Designing a nanobody against an FMN-binding protein

A histidine on a loop, next to a patch of helices bearing hydrophobic and charged side chains, marks this site on an FMN-binding protein from Kiritimatiellota. The binder is a nanobody. All structures and binding effects here come from modelling, and none has been tested experimentally.

Target sequence, possibly a single domain: MNSKCRQILLLIWLSLAGLSQSGVASDSFVQGVLGELPAEEKILLRGEVLDAIRTVYGNRYPASSVSYWEKAGRRVWILKSRGKHGYVEAGFVTEAERLVRVRVLDSKEVRGKVIETERFLKQFVGSGLDETHQLDQRVDGVSGATVSVNALKKMALVALVLDSFVSDGISPCL

Starting nanobody: QVQLVESGGGLVQPGRSLRLSCAASGYDFSTSIMAWYRQAPGKQRELVASILAERIAKYADSVKGRFTISRDNGKNTVYLQMNSLKPEDTAVYYCNVGLGEYWGQGTQVTVSS

Modelled complex:
């Protein structure tokens, strides 16, 4: 009965009691993908998780934890990365070690409408990690949006790596 | 200066096992992908296995279920456990860091009756 995971989540939520953390776009995306809004889980970026993220992201990821929601082997990851004009925030859906959906949730990029289109984002769908721990599908760039495209590629790798850790039994609360 | 030193190669009979080791120095490898490649005479060098951190391993189809890559970041060492060896596994095995950035000198593995 007593779960270290549930106790940690309870303490975090109680410390935020009376404050609603804004996340309407992310909550709507999670609801649309999973059919419900499960309890938010977090994976801490420390130890071997941090090492793996630094390897695929290339430097320090701009957070100490990543939020995700899970139902029936499908996980929704909310990630941020630095673009040219600010952060790009996007949702990545993983299932069976593959990306099944990508959605840009917030962006201040000049070319933001192009990278938000289904035509562009469908290039990520079906991607997994290849034998060199890179995306196993090509993602063609958009002229004038190289920084934003690279940010999305790096976030896609982060989602797949974190999904692998959670699938292998790394505790989301630890 | 980065150095990668392979060991553990040799001649073995089919069905037997070998364990390769690669000791690395001169670099912090905890944030690098480490890998084993192999090259048979007259063939292209091919990826055998790679490992991200100490946990996320990938394998070529030809070795899945027989080979296991592992690493010990405390010792800056990557290993390849090769079980159920076949004659077609005969090659020079190379340790690699950074997806081609650094290479060892190689160690010969020969699987023959």
């Amino acid at each position: 009965m007593n779960s270290k995971c549930r106790q940690i989540l309870l303490l975090i939520w109680l410390s935020l009691a009376g404050l609603s953390q804004s996340g309407v776009a992310s909550d709507s995306f999670v609801q649309g993908v999973l059919g419900e809004l499960p309890a938010e889980e977090k994976i801490l970026l420390r130890g071997e998780v941090l090492d793996a993220i630094r390897t695929v992201y290339g430097n320090r990821y701009p957070a100490s934890s990543v939020s995700y929601w899970e139902k029936a082997g499908r996980r929704v990851w909310i990630l941020k990365s630095r673009g040219k004009h600010g952060y790009v925030e996007a949702g990545f859906v993983t299932e069976a070690e593959r990306l099944v959906r990508v959605r840009v949730l917030d962006s201040k990029e000049v070319r933001g409408k192009v990278i938000e289109t289904e035509r562009f984002l469908k290039q990520f769908v079906g991607s997994g990690l290849d034998e060199t721990h890179q995306l196993d599908q090509r993602v063609d760039g958009v002229s004038g949006a190289t920084v934003s495209v690279n940010a999305l590629k790096k976030m896609a790798l982060v989602a797949l790596v974190l999904d692998s850790f959670v699938s292998d039994g790394i505790s989301p609360c630890l | 200066q980065v150095q990668l030193v392979e060991s553990g190669g040799g001649l073995v009979q089919p069905g037997r096992s070998l364990r390769l080791s690669c000791a690395a120095s001169g670099y912090d490898f905890s944030t690098s992908i480490m890998a084993w490649y192999r090259q048979a005479p007259g063939k292209q060098r091919e990826l055998v296995a790679s490992i991200l951190a100490e946990r996320i391993a990938k394998y070529a189809d030809s070795v899945k279920g027989r080979f296991t890559i592992s690493r010990d970041n405390g010792k800056n060492t990557v290993y390849l456990q090769m079980n159920s060896l076949k004659p077609e596994d005969t090659a020079v095995y190379y340790c690699n860091v950074g997806l081609g950035e650094y290479w060892g000198q190689g160690t010969q593995v020969t699987v023959s009756s």

Numbering runs sequentially along each chain, without an antibody scheme. Every change is in the binder, and each mutant is made from and compared with the reference, the best design so far.

Binder S30 and T31 lie in CDR1. S30 grazes target D51 and T55, while T31 rests on target R54 and hydrogen-bonds to T55 through its backbone. If S30L/T31H is made, is predicted binding stronger or weaker?

Result: Stronger, and the mutant becomes the reference. Both new side chains pack on target D51, and H31 also hydrogen-bonds to it while retaining contact with R54. Engaging the aspartate probably helps, though neither change is tested alone.

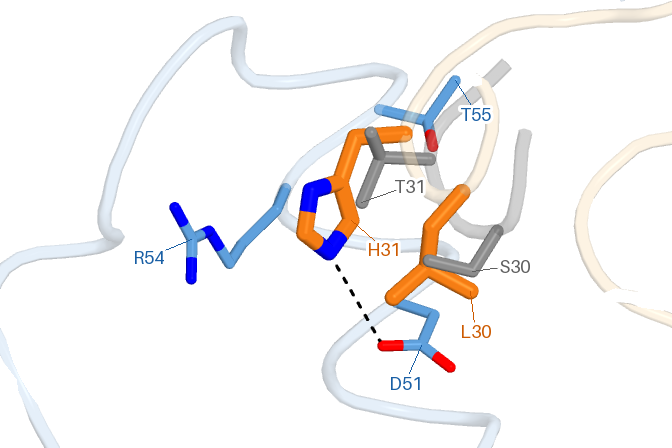
S30L/T31H beside target D51, R54 and T55, with old side chains gray, new ones orange and target residues blue. Only one of the repeated predictions is pictured each time, with dashes for its possible hydrogen bonds; only those that persist from model to model count as bonds in the text.

Binder H31 now touches both target D51 and R54. Is H31E likely to strengthen binding?

Result: No, it is predicted to weaken it. The glutamate forms a salt bridge with target R54 but loses the hydrogen bond to D51. Placing a negative charge beside that aspartate probably costs more than the bridge returns.

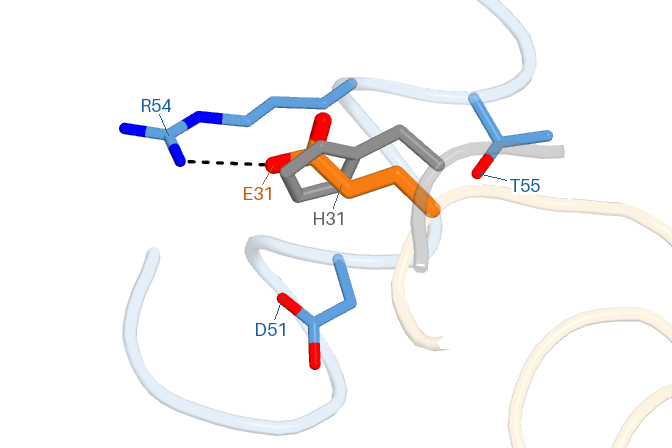
H31E with target D51, R54 and T55.

Binder I51, in CDR2, only brushes target H133. What happens to binding with I51A?

Result: Predicted binding improves, and the change is kept. The alanine makes little contact itself, but binder S50 and L52 gain backbone hydrogen bonds to target H133, and binder R55 gains a salt bridge to target D168. Some other contacts disappear. The smaller side chain may let CDR2 settle differently.

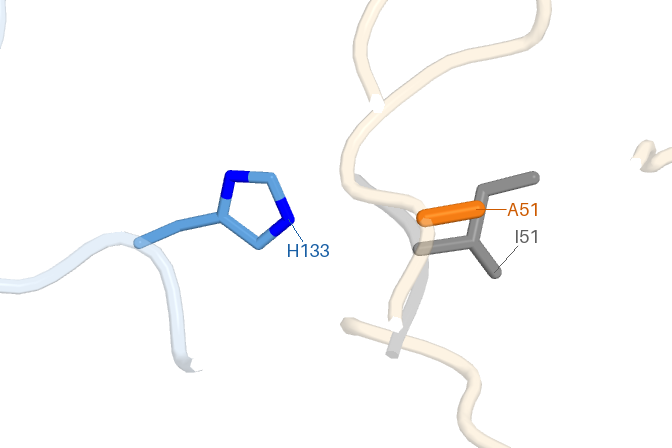
I51A with target H133.

Binder A53, also in CDR2, packs against target E48. Does A53Y improve the fit?

Result: No, predicted binding worsens sharply, and modelling finds no reliable bound arrangement. A tyrosine ring may be too large for this spot.

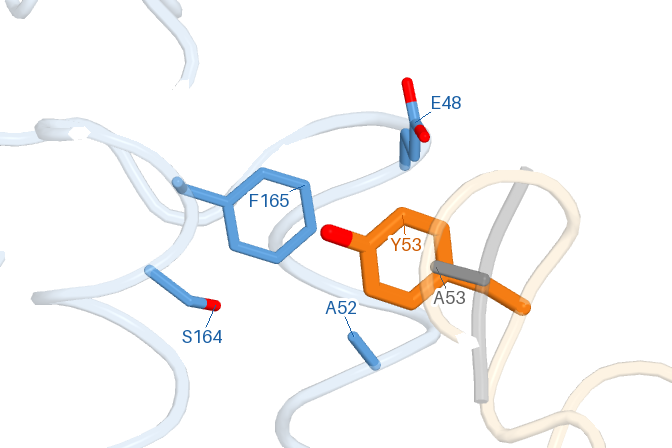
A53Y with target E48, A52, S164 and F165.

Binder L52 nestles among target A52, T55, V56, H133 and V161, with a backbone hydrogen bond to H133. How would you summarise the consequence of L52P?

Result: Greatly reduced predicted binding, with no dependable placement on the target. Proline cannot match leucine's reach, lacks a backbone NH and constrains the loop, any of which could matter.

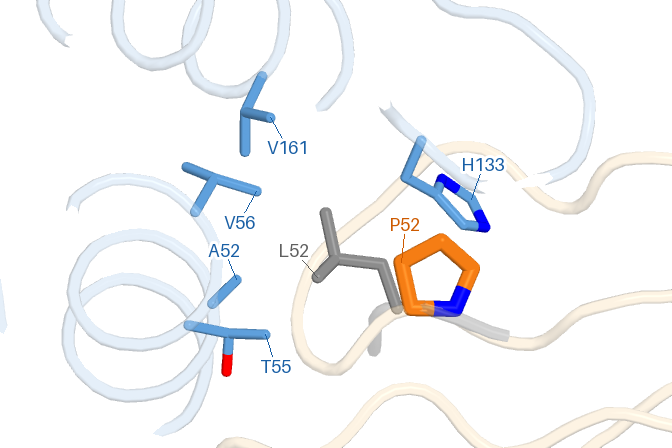
L52P laid onto the earlier design's pose, with target A52, T55, V56, H133 and V161.

Near L52 and its largely hydrophobic pocket, binder I56 of CDR2 lies against target S164 and F165. In short, what is the expected effect of L52F/I56F?

Result: It is expected to diminish binding greatly. Binder F52 lacks the leucine's contact with target V161 and its backbone bond to H133, while binder F56 picks up both. Binder A53 and E54 lose touch with target E48. The added bulk may displace the loop, but this mutant cannot show which ring is responsible.

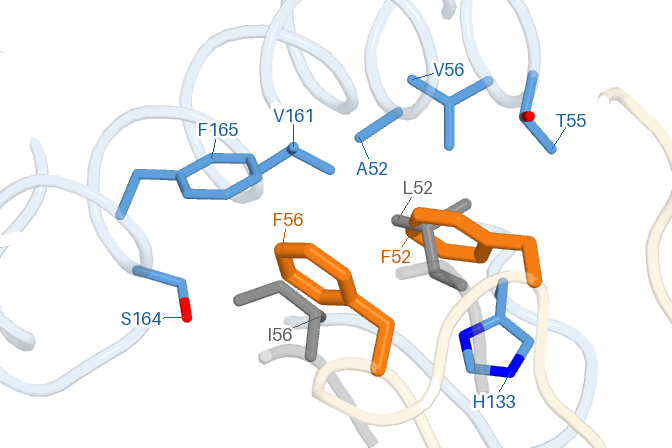
L52F/I56F with target A52, T55, V56, H133, V161, S164 and F165.

Binder I33, in CDR1, packs on target H133, and binder I56 on target S164 and F165. Would I33V/I56Y give a stronger or weaker binder?

Result: Much weaker, by prediction. V33 still touches target H133, and Y56 adds contacts with H133 and V161 and a hydrogen bond to S164. However, binder H31 loses target D51, and binder A53 loses target E48. Local gains may come at the expense of the overall fit.

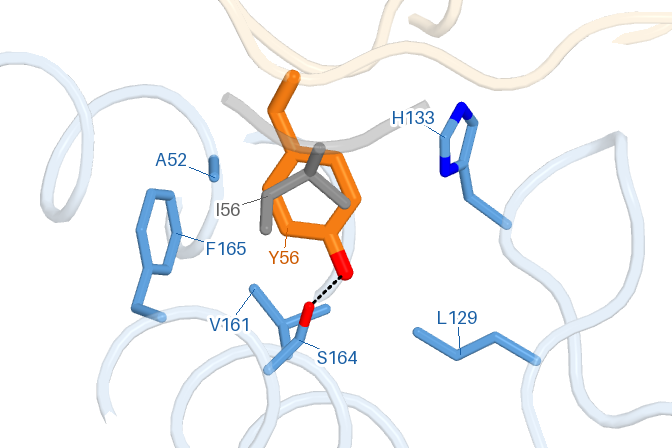
I56Y with target A52, L129, H133, V161, S164 and F165.

In CDR2, binder R55 packs on target E48 and I170, makes a backbone hydrogen bond to E48 and pairs its charge with D168. Binder Y59 scarcely reaches target E131. Is R55L/Y59W likely to strengthen binding?

Result: No, it probably weakens it severely, as no convincing complex is modelled. Removing a positive charge between two target acids is a plausible cause, although the tryptophan may contribute.

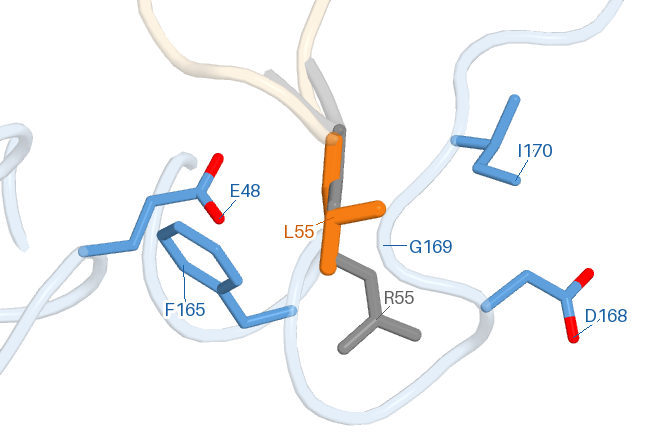
R55L with target E48, F165, D168 and I170.

In the current reference, binder L30 just skims target D51 and T55, and binder L99, in CDR3, packs on target T132. What happens with L30N/L99Q?

Result: Binding probably stays level, and the reference stands. N30 remains peripheral and Q99 hydrogen-bonds to the backbone of target T132, while binder R55 loses its bridge to target D168. Both positions appear to tolerate a polar amide.

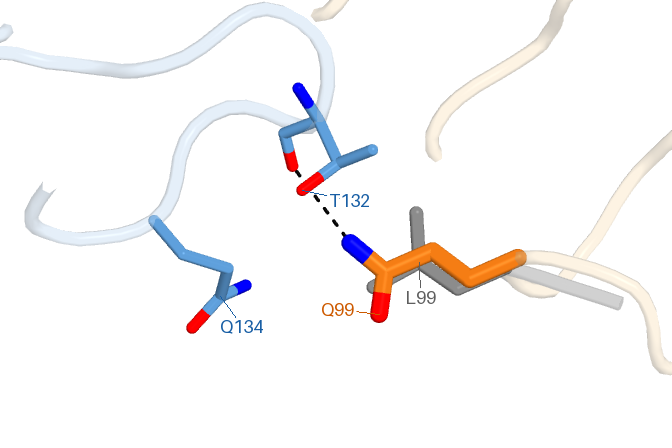
L99Q with target T132 and Q134.

Binder S50, in CDR2, hydrogen-bonds to the backbone of target E131 and bonds to H133 through both side chain and backbone. Binder L99 rests on target T132. Does S50T/L99Y improve complementarity?

Result: No, modelled binding worsens. T50 keeps the hydroxyl bonds, but it and binder L52 lose their backbone bonds to target H133. Y99 trades packing on target T132 for a hydrogen bond to Q134. Threonine's extra methyl may crowd the loop, though either change could be responsible.

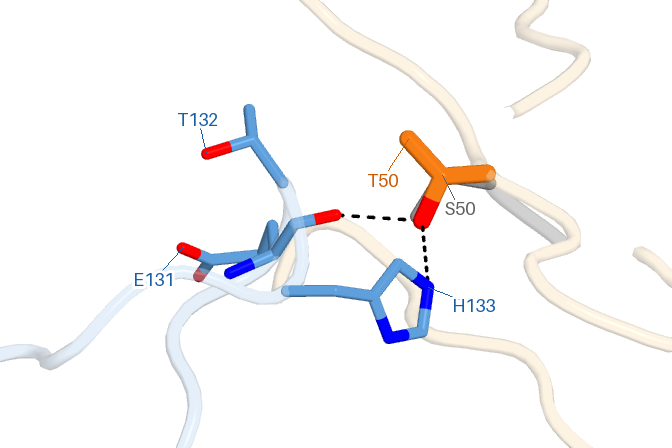
S50T with target E131, T132 and H133.

Binder K58, in CDR2, stretches along target L129, E131 and H133 and hydrogen-bonds to the L129 backbone. What is the consequence of K58A?

Result: Reduced predicted binding. Alanine retains only the contact with target E131, and binder S50 and R55 each lose a bond. Lysine's long chain and terminal amine probably help secure this target loop.

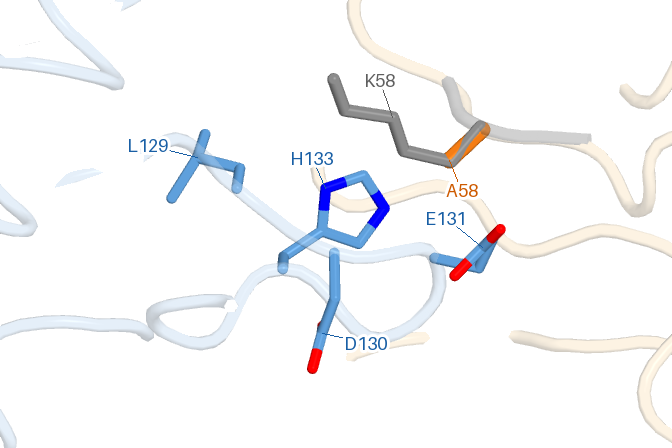
K58A with target L129, D130, E131 and H133.

Binder I33 and L99 pack on adjacent target residues, H133 and T132 respectively. What is the expected effect of I33Q/L99W?

Result: It is expected to diminish binding substantially. W99 packs on target T55 and Q134 and bonds to the T132 backbone, but Q33 leaves H133, and binder S50 and L52 lose their backbone bonds to it. A looser hold on the histidine may outweigh the tryptophan's contacts.

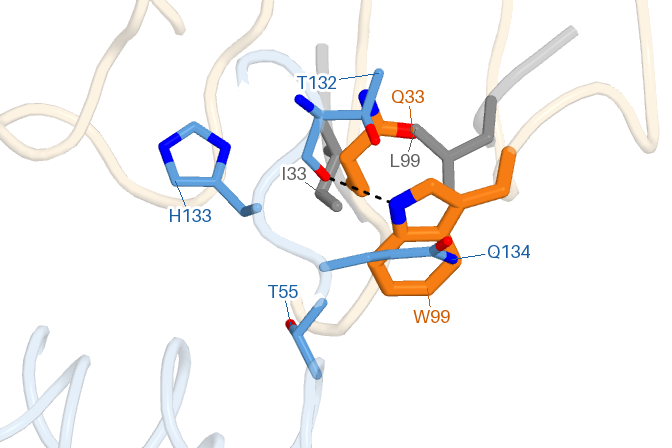
I33Q/L99W with target T55, T132, H133 and Q134.

Binder S32, in CDR1, hardly touches target T55, while binder R55 engages target E48, D168 and I170. If S32K/R55K is made, is predicted binding stronger or weaker?

Result: Neither; it is comparable, and the reference stays. K32 remains marginal. K55 keeps the backbone bond to target E48 and packing on I170 but lacks the D168 bridge, while binder H31 gains a backbone bond to target T55. That particular salt bridge seems dispensable.

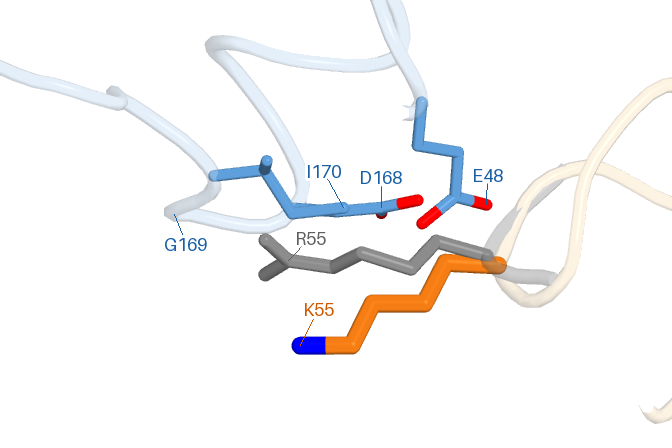
R55K with target E48, D168 and I170.

Binder I33 and K58 both contact target H133, and K58 also reaches L129 and E131. Is I33Y/K58A likely to strengthen binding?

Result: No, it is predicted to weaken it drastically, leaving no trustworthy binding position. K58A alone costs less, so the tyrosine probably adds to the damage, perhaps by crowding the histidine.

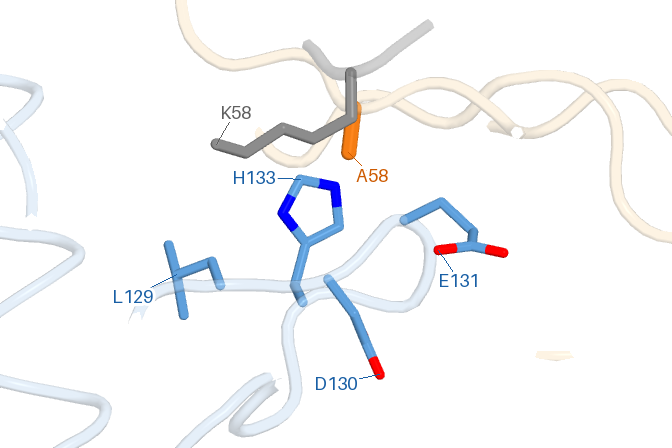
K58A with target L129, D130, E131 and H133.

Binder A53 sits against target E48, and binder I56 against target S164 and F165. What happens with A53G/I56F?

Result: Binding probably improves, and this mutant becomes the reference. G53 makes no lasting contact, while F56 packs on target S164, F165 and D168. Binder E54 is no longer close to target E48, losing a backbone bond but possibly easing repulsion. Glycine may help the loop accommodate the ring, though their contributions are not separated. This also suggests that L52F is the likelier burden in L52F/I56F.

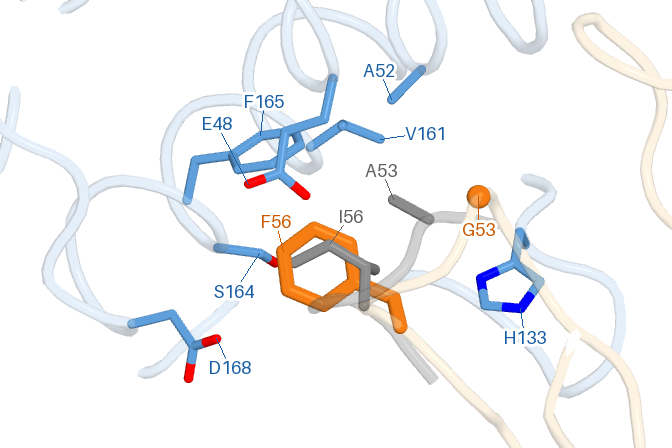
A53G/I56F with target E48, S164, F165 and D168.

Binder A51 lightly touches target H133, and binder F56 covers target S164, F165 and D168. Does A51T/F56K improve the fit?

Result: No, predicted binding worsens greatly. T51 still makes little contact. K56 hydrogen-bonds to target S164 and H133 and forms a salt bridge with D168, which binder R55 loses. The lysine may merely compete with the arginine while giving up aromatic packing, and threonine restores branching where alanine outperforms isoleucine.

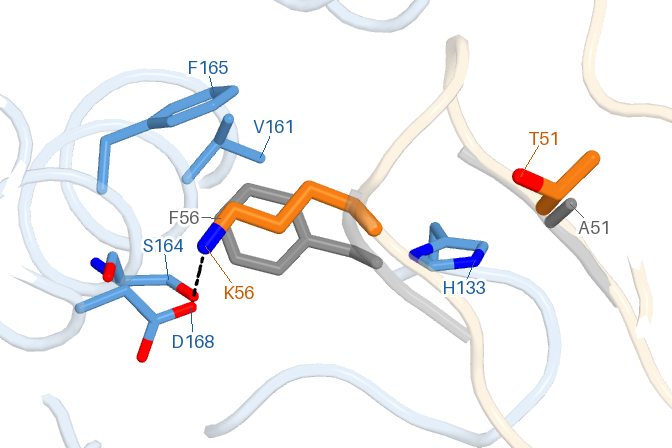
A51T/F56K with target H133, V161, S164, F165 and D168.

The best design overall carries S30L/T31H/I51A/A53G/I56F. It is predicted to bind far better than the starting nanobody, with a confidently modelled interface.

Final sequence: QVQLVESGGGLVQPGRSLRLSCAASGYDFLHSIMAWYRQAPGKQRELVASALGERFAKYADSVKGRFTISRDNGKNTVYLQMNSLKPEDTAVYYCNVGLGEYWGQGTQVTVSS

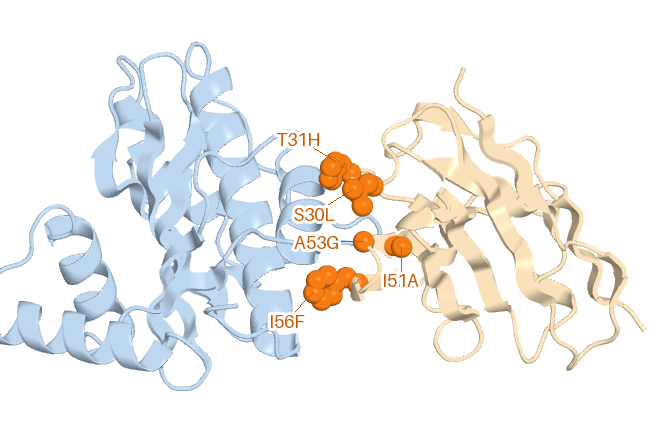
The final complex, with the target pale blue, the binder pale orange and side chains that differ from the start as orange spheres.

The predictions favor a binder that surrounds target H133, with isoleucine at binder position 33, serine's small hydroxyl at 50, leucine at 52 and a long lysine at 58. That leucine also fills the pocket of target A52, T55, V56 and V161. On target F165 they favor a hydrophobic side chain at binder 56, best as phenylalanine alongside glycine at 53. Target E48 and D168 appear to suit a long, positive residue at binder 55, and target D51 a hydrogen-bonding histidine at binder 31. Binder 51 does best small, while 30, 32 and 99 allow some variation.

The models argue against an acid beside target D51, proline at binder 52 and a bulky ring at 53. Less certainly, since the evidence comes from paired changes, they disfavor phenylalanine at 52, replacing the isoleucine at 33 and removing the charge at 55. Extra hydrogen bonds and salt bridges do not by themselves improve predicted binding, so each should be weighed against the contacts lost around it.